Q: What surface does the antibody cover? The target is the lipoyl-binding domain of the succinyltransferase in yeast mitochondrial 2-oxoglutarate dehydrogenase.

Target sequence: STSIEVPPMAESLTEGSLKEYTKNVGDFIKEDELLATIETDKIDIEVNSPVSGTVTKLNFKPEDTVTVGEELAQVE

Starting Fv: VH: QVQLVQSGAEVKKPGSSVKVSCKASGGNINDRSYSWVRQAPGQGLEWMGGISVFRGKTNYAQKFQGRVTITADESSAYMELSSLRSEDTAVYYCATRNKPSLYSYFEYWGQGTLVTVSS VL: DIQMTQSPSTLSASVGDRVTITCRASQNVQTKVAWYQQKPGKAPNLLIYKASILHTGVPSRFSGSGSGTEFTLTISSLQPDDLATYYCQQYKSGVTFGQGTKVEVK

A: It covers an acidic face, including target Glu15, Glu39, Asp41, Glu63, Asp64 and Glu70, along with Phe60 and Thr65. Antibody residues carry HC or LC for heavy or light chain, numbered sequentially along each; unlabelled residues are the target's. All structures and binding outcomes here are computed, not measured.

Q: How does HC R97G/LC K32S/LC K50Q look for binding?

A: Promising: predicted binding improves greatly, making this the incumbent. HC Gly97 gives up the salt bridge to Glu15, which HC Lys99 takes over. LC Ser32 still touches Thr65 but loses the lysine's bonds, including its bridge to Glu70. LC Gln50 hydrogen-bonds to Thr14 and rests against Glu15. Reduced crowding may help, but no replacement can take individual credit.

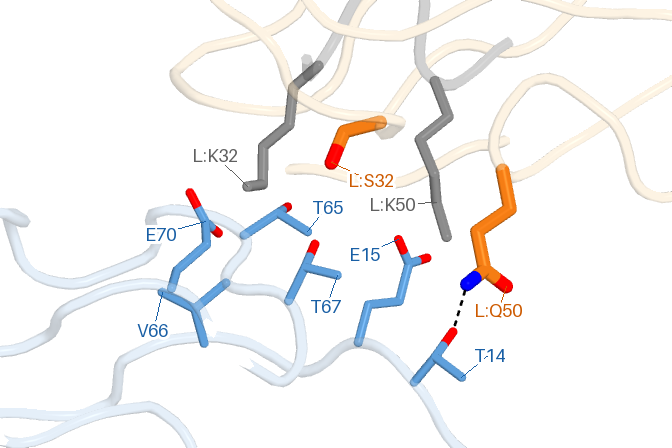
LC K32S/K50Q near target Thr14, Glu15, Thr65 and Glu70, with old side chains gray, new ones orange and target residues blue. These views use one predicted model apiece and draw its polar contacts as dashes; only those that persist from model to model count as bonds in the text.

Q: How does LC S32R/K92E stack up against the incumbent?

A: Far behind in predicted binding, with no reliable placement on the target. LC Lys92 in CDR-L3 normally lies against Phe60 and pairs with Glu70. A glutamate there probably meets repulsion, and arginine may crowd the space beside Thr65.

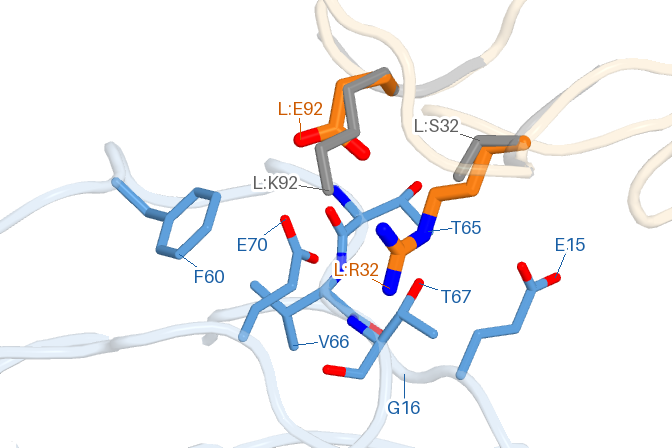
LC S32R/K92E laid onto the incumbent's pose, near target Phe60, Thr65 and Glu70.

Q: Is HC R55N/L102I/Y103R a stronger binder, a weaker one, or no change?

A: A much weaker binder, by prediction, and its position is uncertain. The replacements remove HC Arg55, which bridges to Glu39 and Glu63, and alter both CDR-H3 side chains covering Glu63. Adding positive charge elsewhere apparently does not compensate.

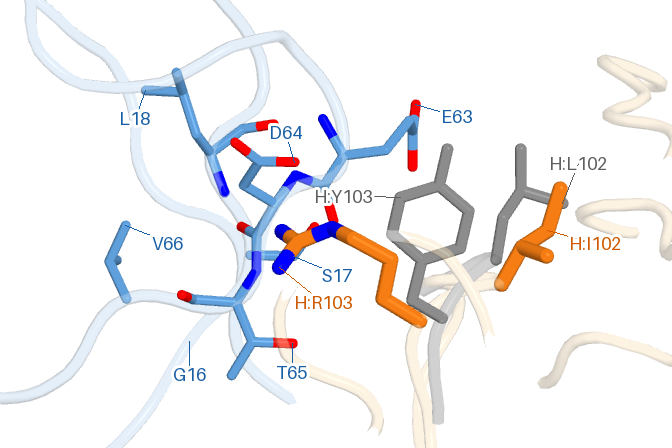
HC L102I/Y103R superimposed on the incumbent's pose, beside target Glu63 and Asp64.

Q: How does HC K99R/LC Y91I/LC K92H affect the thermodynamic favourability of binding?

A: It goes down sharply in the model. HC Arg99 keeps the Glu15 bridge, and both light-chain positions keep backbone bonds to Thr65. But LC Ile91 loses the tyrosine's hydrogen bond to Glu15, and LC His92 loses Phe60 and Glu70. Backbone pairing alone seems insufficient.

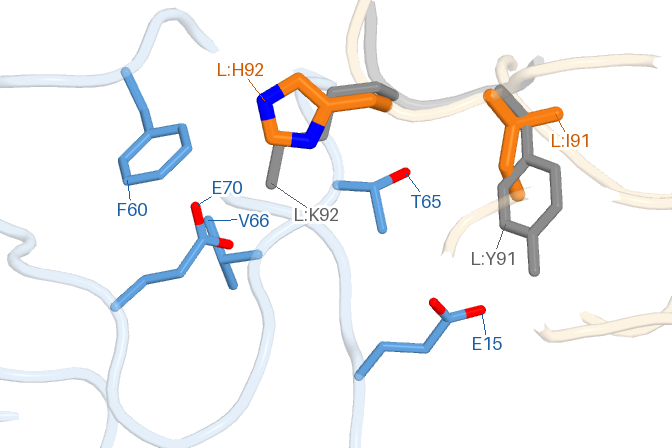
LC Y91I/K92H with target Glu15, Phe60, Thr65 and Glu70.

Q: Is HC R55W/S101G/L102F deleterious to binding?

A: Yes, severely so in the prediction, which finds no dependable arrangement. Tryptophan cannot reproduce the salt bridges of HC Arg55, a plausible cause. HC Ser101 only grazes Ser17, though glycine could loosen the loop that holds HC Leu102 against Glu63.

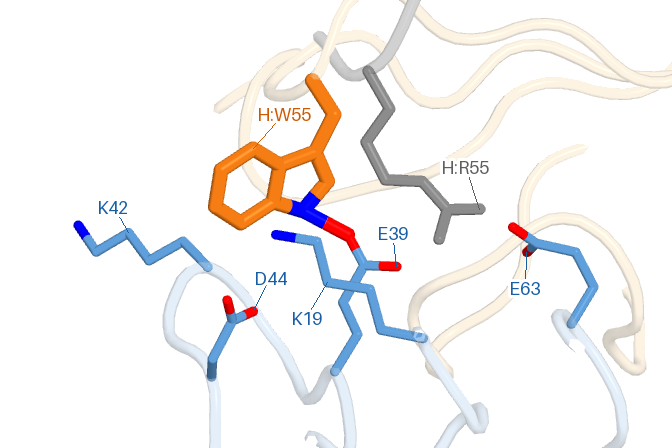
HC R55W near target Glu39, Asp44 and Glu63.

Q: Is HC N98F/HC L102F/LC Q50L likely to be harmful?

A: Yes, binding is expected to weaken. HC Phe98 hardly reaches the target, and HC Phe102 lies against Glu63 as leucine does. LC Leu50 cannot hydrogen-bond to Thr14, and LC Gln30 loses its bond to Glu70. The added greasy surface seems to earn little here.

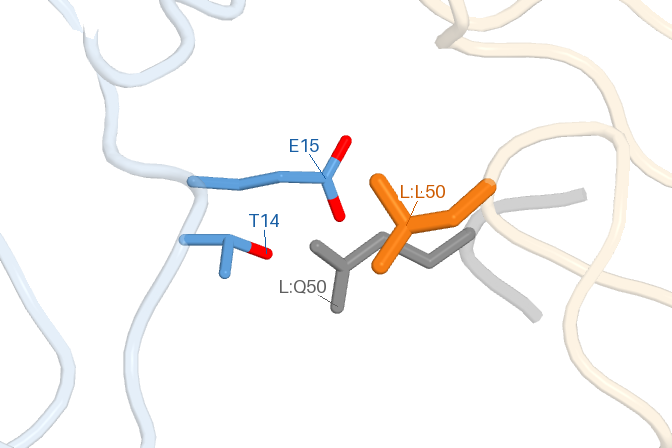
LC Q50L beside target Thr14 and Glu15.

Q: How does HC L102Y/LC Q30F look?

A: Promising: modelled binding improves, and both replacements carry forward. HC Tyr102 adds a hydrogen bond to Glu63 while still covering it. LC Phe30 gives up its bond to Glu70 but stays against it and reaches Phe60. Each ring plausibly suits its neighbour, a hydroxyl meeting an acid and a phenyl meeting a phenyl.

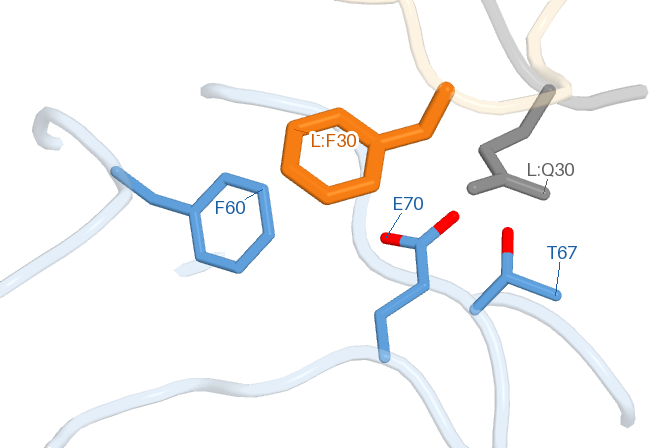
LC Q30F with target Phe60, Thr67 and Glu70.

Q: How does HC R55K/LC K92H compare with the incumbent?

A: Far behind, as predicted. HC Lys55 keeps the Glu39 bridge but loses arginine's packing there and its bond to the Thr40 backbone. LC His92 retains Phe60 and Thr65 without bridging to Glu70, and HC Lys57 lets go of Glu63. Weaker charge pairing may explain the drop.

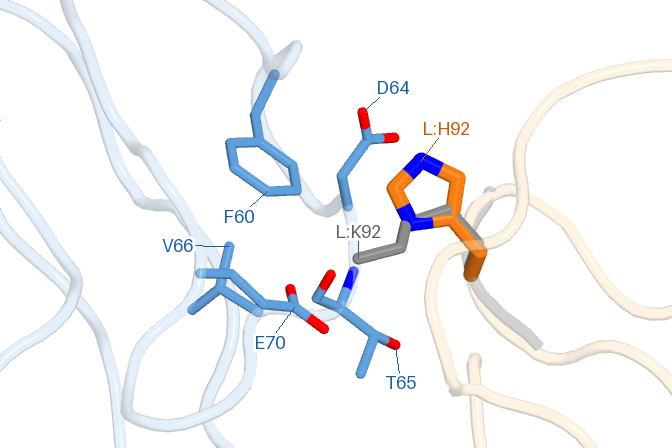
LC K92H near target Phe60, Asp64, Thr65 and Glu70.

Q: Which bin takes HC Y103H/LC S32F: stronger, weaker or unchanged?

A: Weaker, by a large computed margin. HC His103 stays on Glu63, and LC Phe32 covers Thr65, Val66 and Thr67, which serine scarcely contacts. However, LC Gln50 loses Thr14 and Glu15, and LC Tyr91 loses its bond to Glu15. The bulky ring may displace its neighbours.

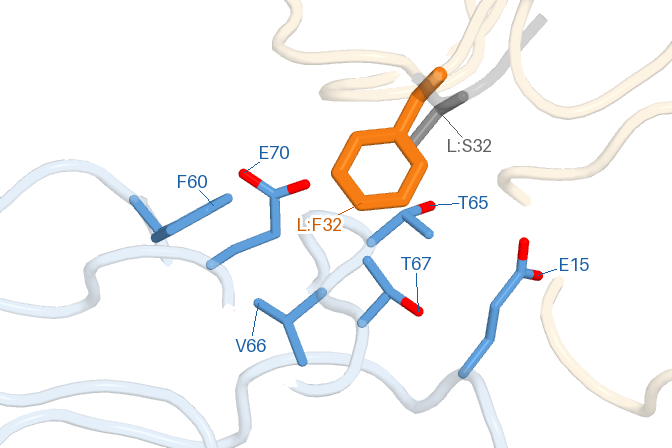
LC S32F among target Glu15, Thr65, Val66 and Thr67.

Q: What does HC K99W/Y103R do to the favourability of binding?

A: It goes down in the prediction. HC Trp99 trades the Glu15 bridge for contact with Glu39, Thr40 and Asp41. HC Arg103 bridges to Glu63 but loses the backbone bond to Thr65. HC Arg55 also loses its Glu39 bridge, so the new contacts seem to come at the expense of useful ones.

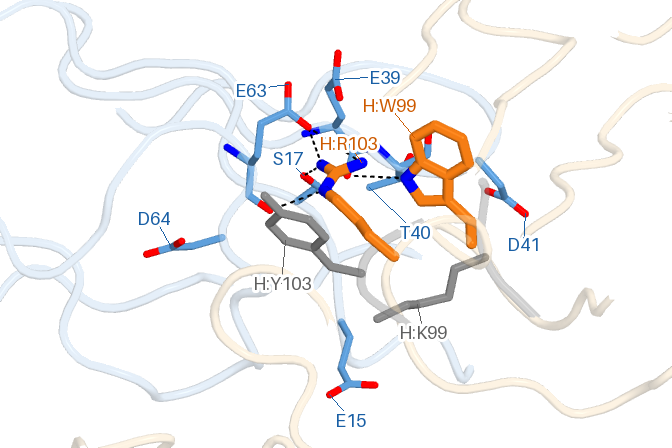
HC K99W/Y103R with target Glu15, Glu39, Asp41 and Glu63.

Q: Is HC G97R/LC S32I deleterious?

A: No, it is predicted to be advantageous and becomes the incumbent. The restored HC Arg97 takes the Glu15 bridge back from HC Lys99, while LC Ile32 fits against Thr65 and Glu70. HC Tyr102 moves its hydrogen bond to Glu39, and HC Asn59 bonds to Glu63. The earlier gain therefore may owe little to glycine.

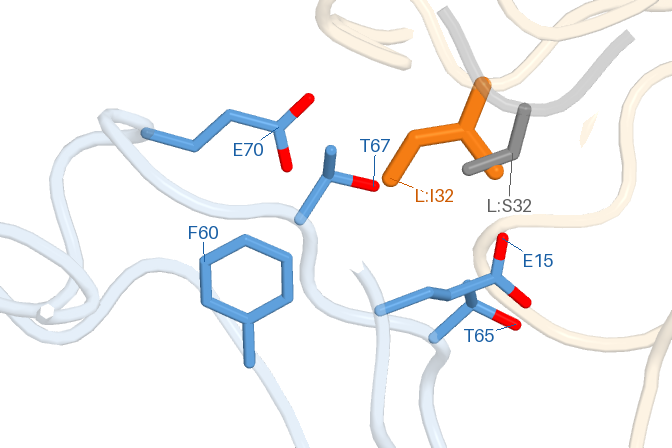
LC S32I beside target Thr65, Thr67 and Glu70.

Q: Is HC N59R/LC K92F likely to harm binding?

A: Yes, the expected harm is large, and no trustworthy complex emerges. LC Lys92 now bridges to Asp64 and bonds to the backbone of target Asn59, which a phenylalanine side chain cannot do. Arginine may also be too long where HC Asn59 meets Glu63.

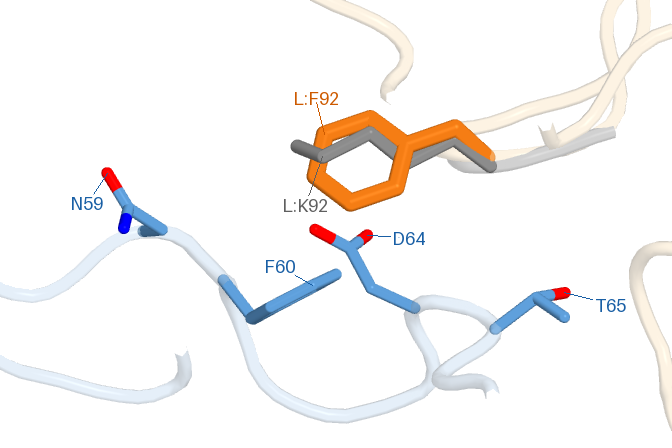
LC K92F overlaid on the incumbent's pose, near target Asn59, Phe60 and Asp64.

Q: What is the outlook for LC F30H/I32H?

A: Poor; predicted binding deteriorates greatly. LC His30 keeps Phe60 but loses target Asn59 and Glu70. LC His32 hydrogen-bonds to Glu70 and the Thr65 backbone, yet the antibody shifts and HC Arg55 loses its bond to Ser17. Nonpolar fit seems more valuable here than extra hydrogen bonds.

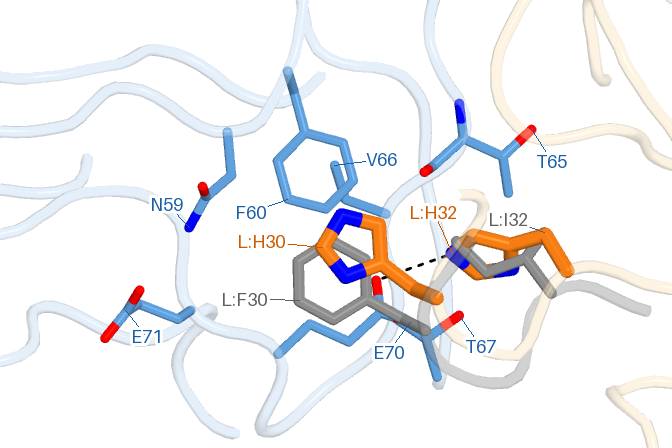
LC F30H/I32H with target Asn59, Phe60, Thr65 and Glu70.

Q: Where does HC S101D/Y102F stand against the incumbent?

A: Behind it in modelled binding. Without the hydroxyl, HC Phe102 loses Glu39 and Ser17, keeping only Glu63. HC Asp101 is as peripheral as the serine but brings negative charge toward an acidic face. Either could contribute.

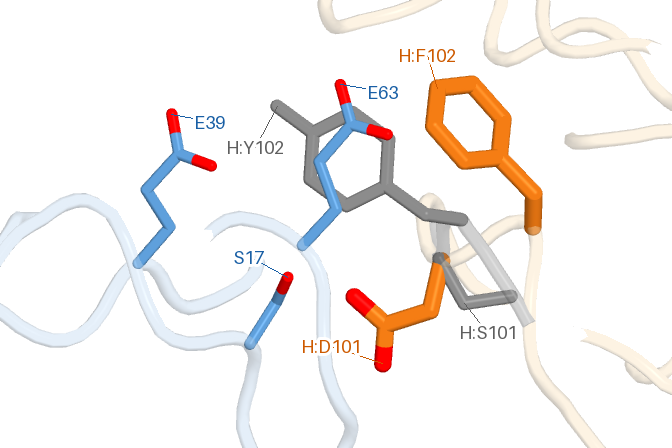
HC S101D/Y102F near target Ser17, Glu39 and Glu63.

Q: Is HC K57P/LC F30H/LC Y91F stronger, weaker or unchanged?

A: Much weaker, the prediction says. LC His30 and LC Phe91 preserve their predecessors' contacts, and the histidine adds a bond to Glu70. HC Pro57 forfeits the Glu63 bridge and may distort CDR-H2, since nearby HC Arg55 loses Ser17 and Glu39.

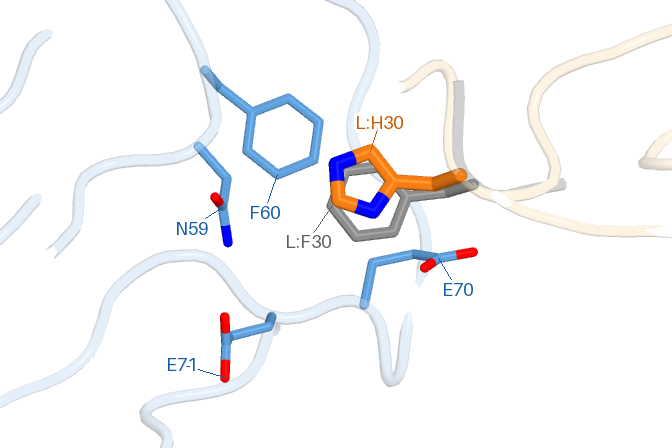
LC F30H beside target Asn59, Phe60 and Glu70.

Q: How does HC Y102L/LC I32K/LC Y91H affect the favourability of binding?

A: Computed favourability falls steeply. HC Leu102 leaves Ser17 and Glu39 and only brushes Glu63, while LC His91 loses the backbone bond to Thr65. LC Lys32 bridges to Glu70 and bonds to Thr67, apparently too little to offset those losses.

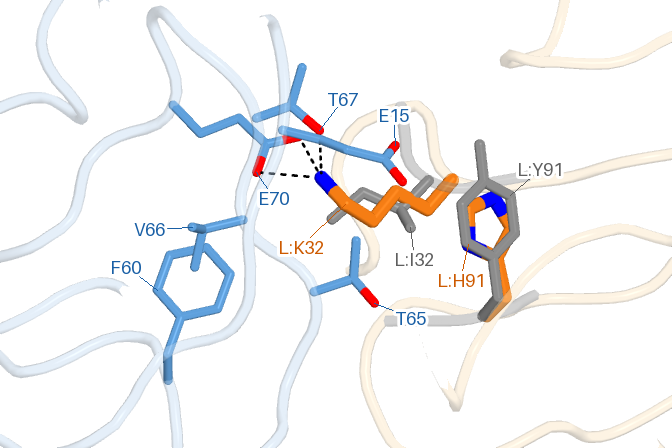
LC I32K/Y91H near target Thr65, Thr67 and Glu70.

Q: Which design comes out best overall?

A: The one carrying HC L102Y/LC Q30F/LC K32I/LC K50Q, with HC Arg97 restored. Its predicted binding is far better than the starting design's, and its interface is modelled with confidence.

Its sequence: VH: QVQLVQSGAEVKKPGSSVKVSCKASGGNINDRSYSWVRQAPGQGLEWMGGISVFRGKTNYAQKFQGRVTITADESSAYMELSSLRSEDTAVYYCATRNKPSYYSYFEYWGQGTLVTVSS VL: DIQMTQSPSTLSASVGDRVTITCRASQNVFTIVAWYQQKPGKAPNLLIYQASILHTGVPSRFSGSGSGTEFTLTISSLQPDDLATYYCQQYKSGVTFGQGTKVEVK

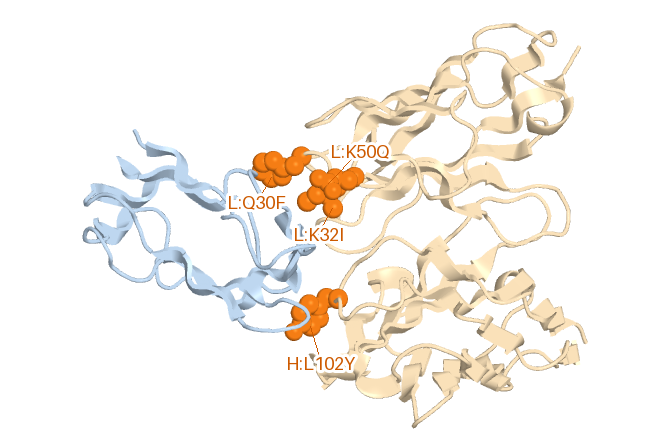
The whole final complex, with the target pale blue, the binder pale orange and side chains that differ from the start as orange spheres.

Q: What does this target want from a binder?

A: The predictions favor positive side chains at particular sites: HC Arg55 against Ser17 and Glu39, HC Lys57 at Glu63, HC Arg97 at Glu15, and LC Lys92 beside Phe60 and Asp64. They favor tyrosine at HC 102, where the hydroxyl reaches Glu39, and at HC 103 and LC 91, whose backbones bond to Thr65. Around Phe60, Thr65 and Glu70 they favor nonpolar packing from LC Phe30 and the moderately sized LC Ile32, with polar LC Gln50 nearby.

They discourage replacing HC Arg55, LC Lys92 or those tyrosines, adding acids, and putting rings or long basic side chains at LC 32. Because every variant combines replacements, each single-position preference remains an inference.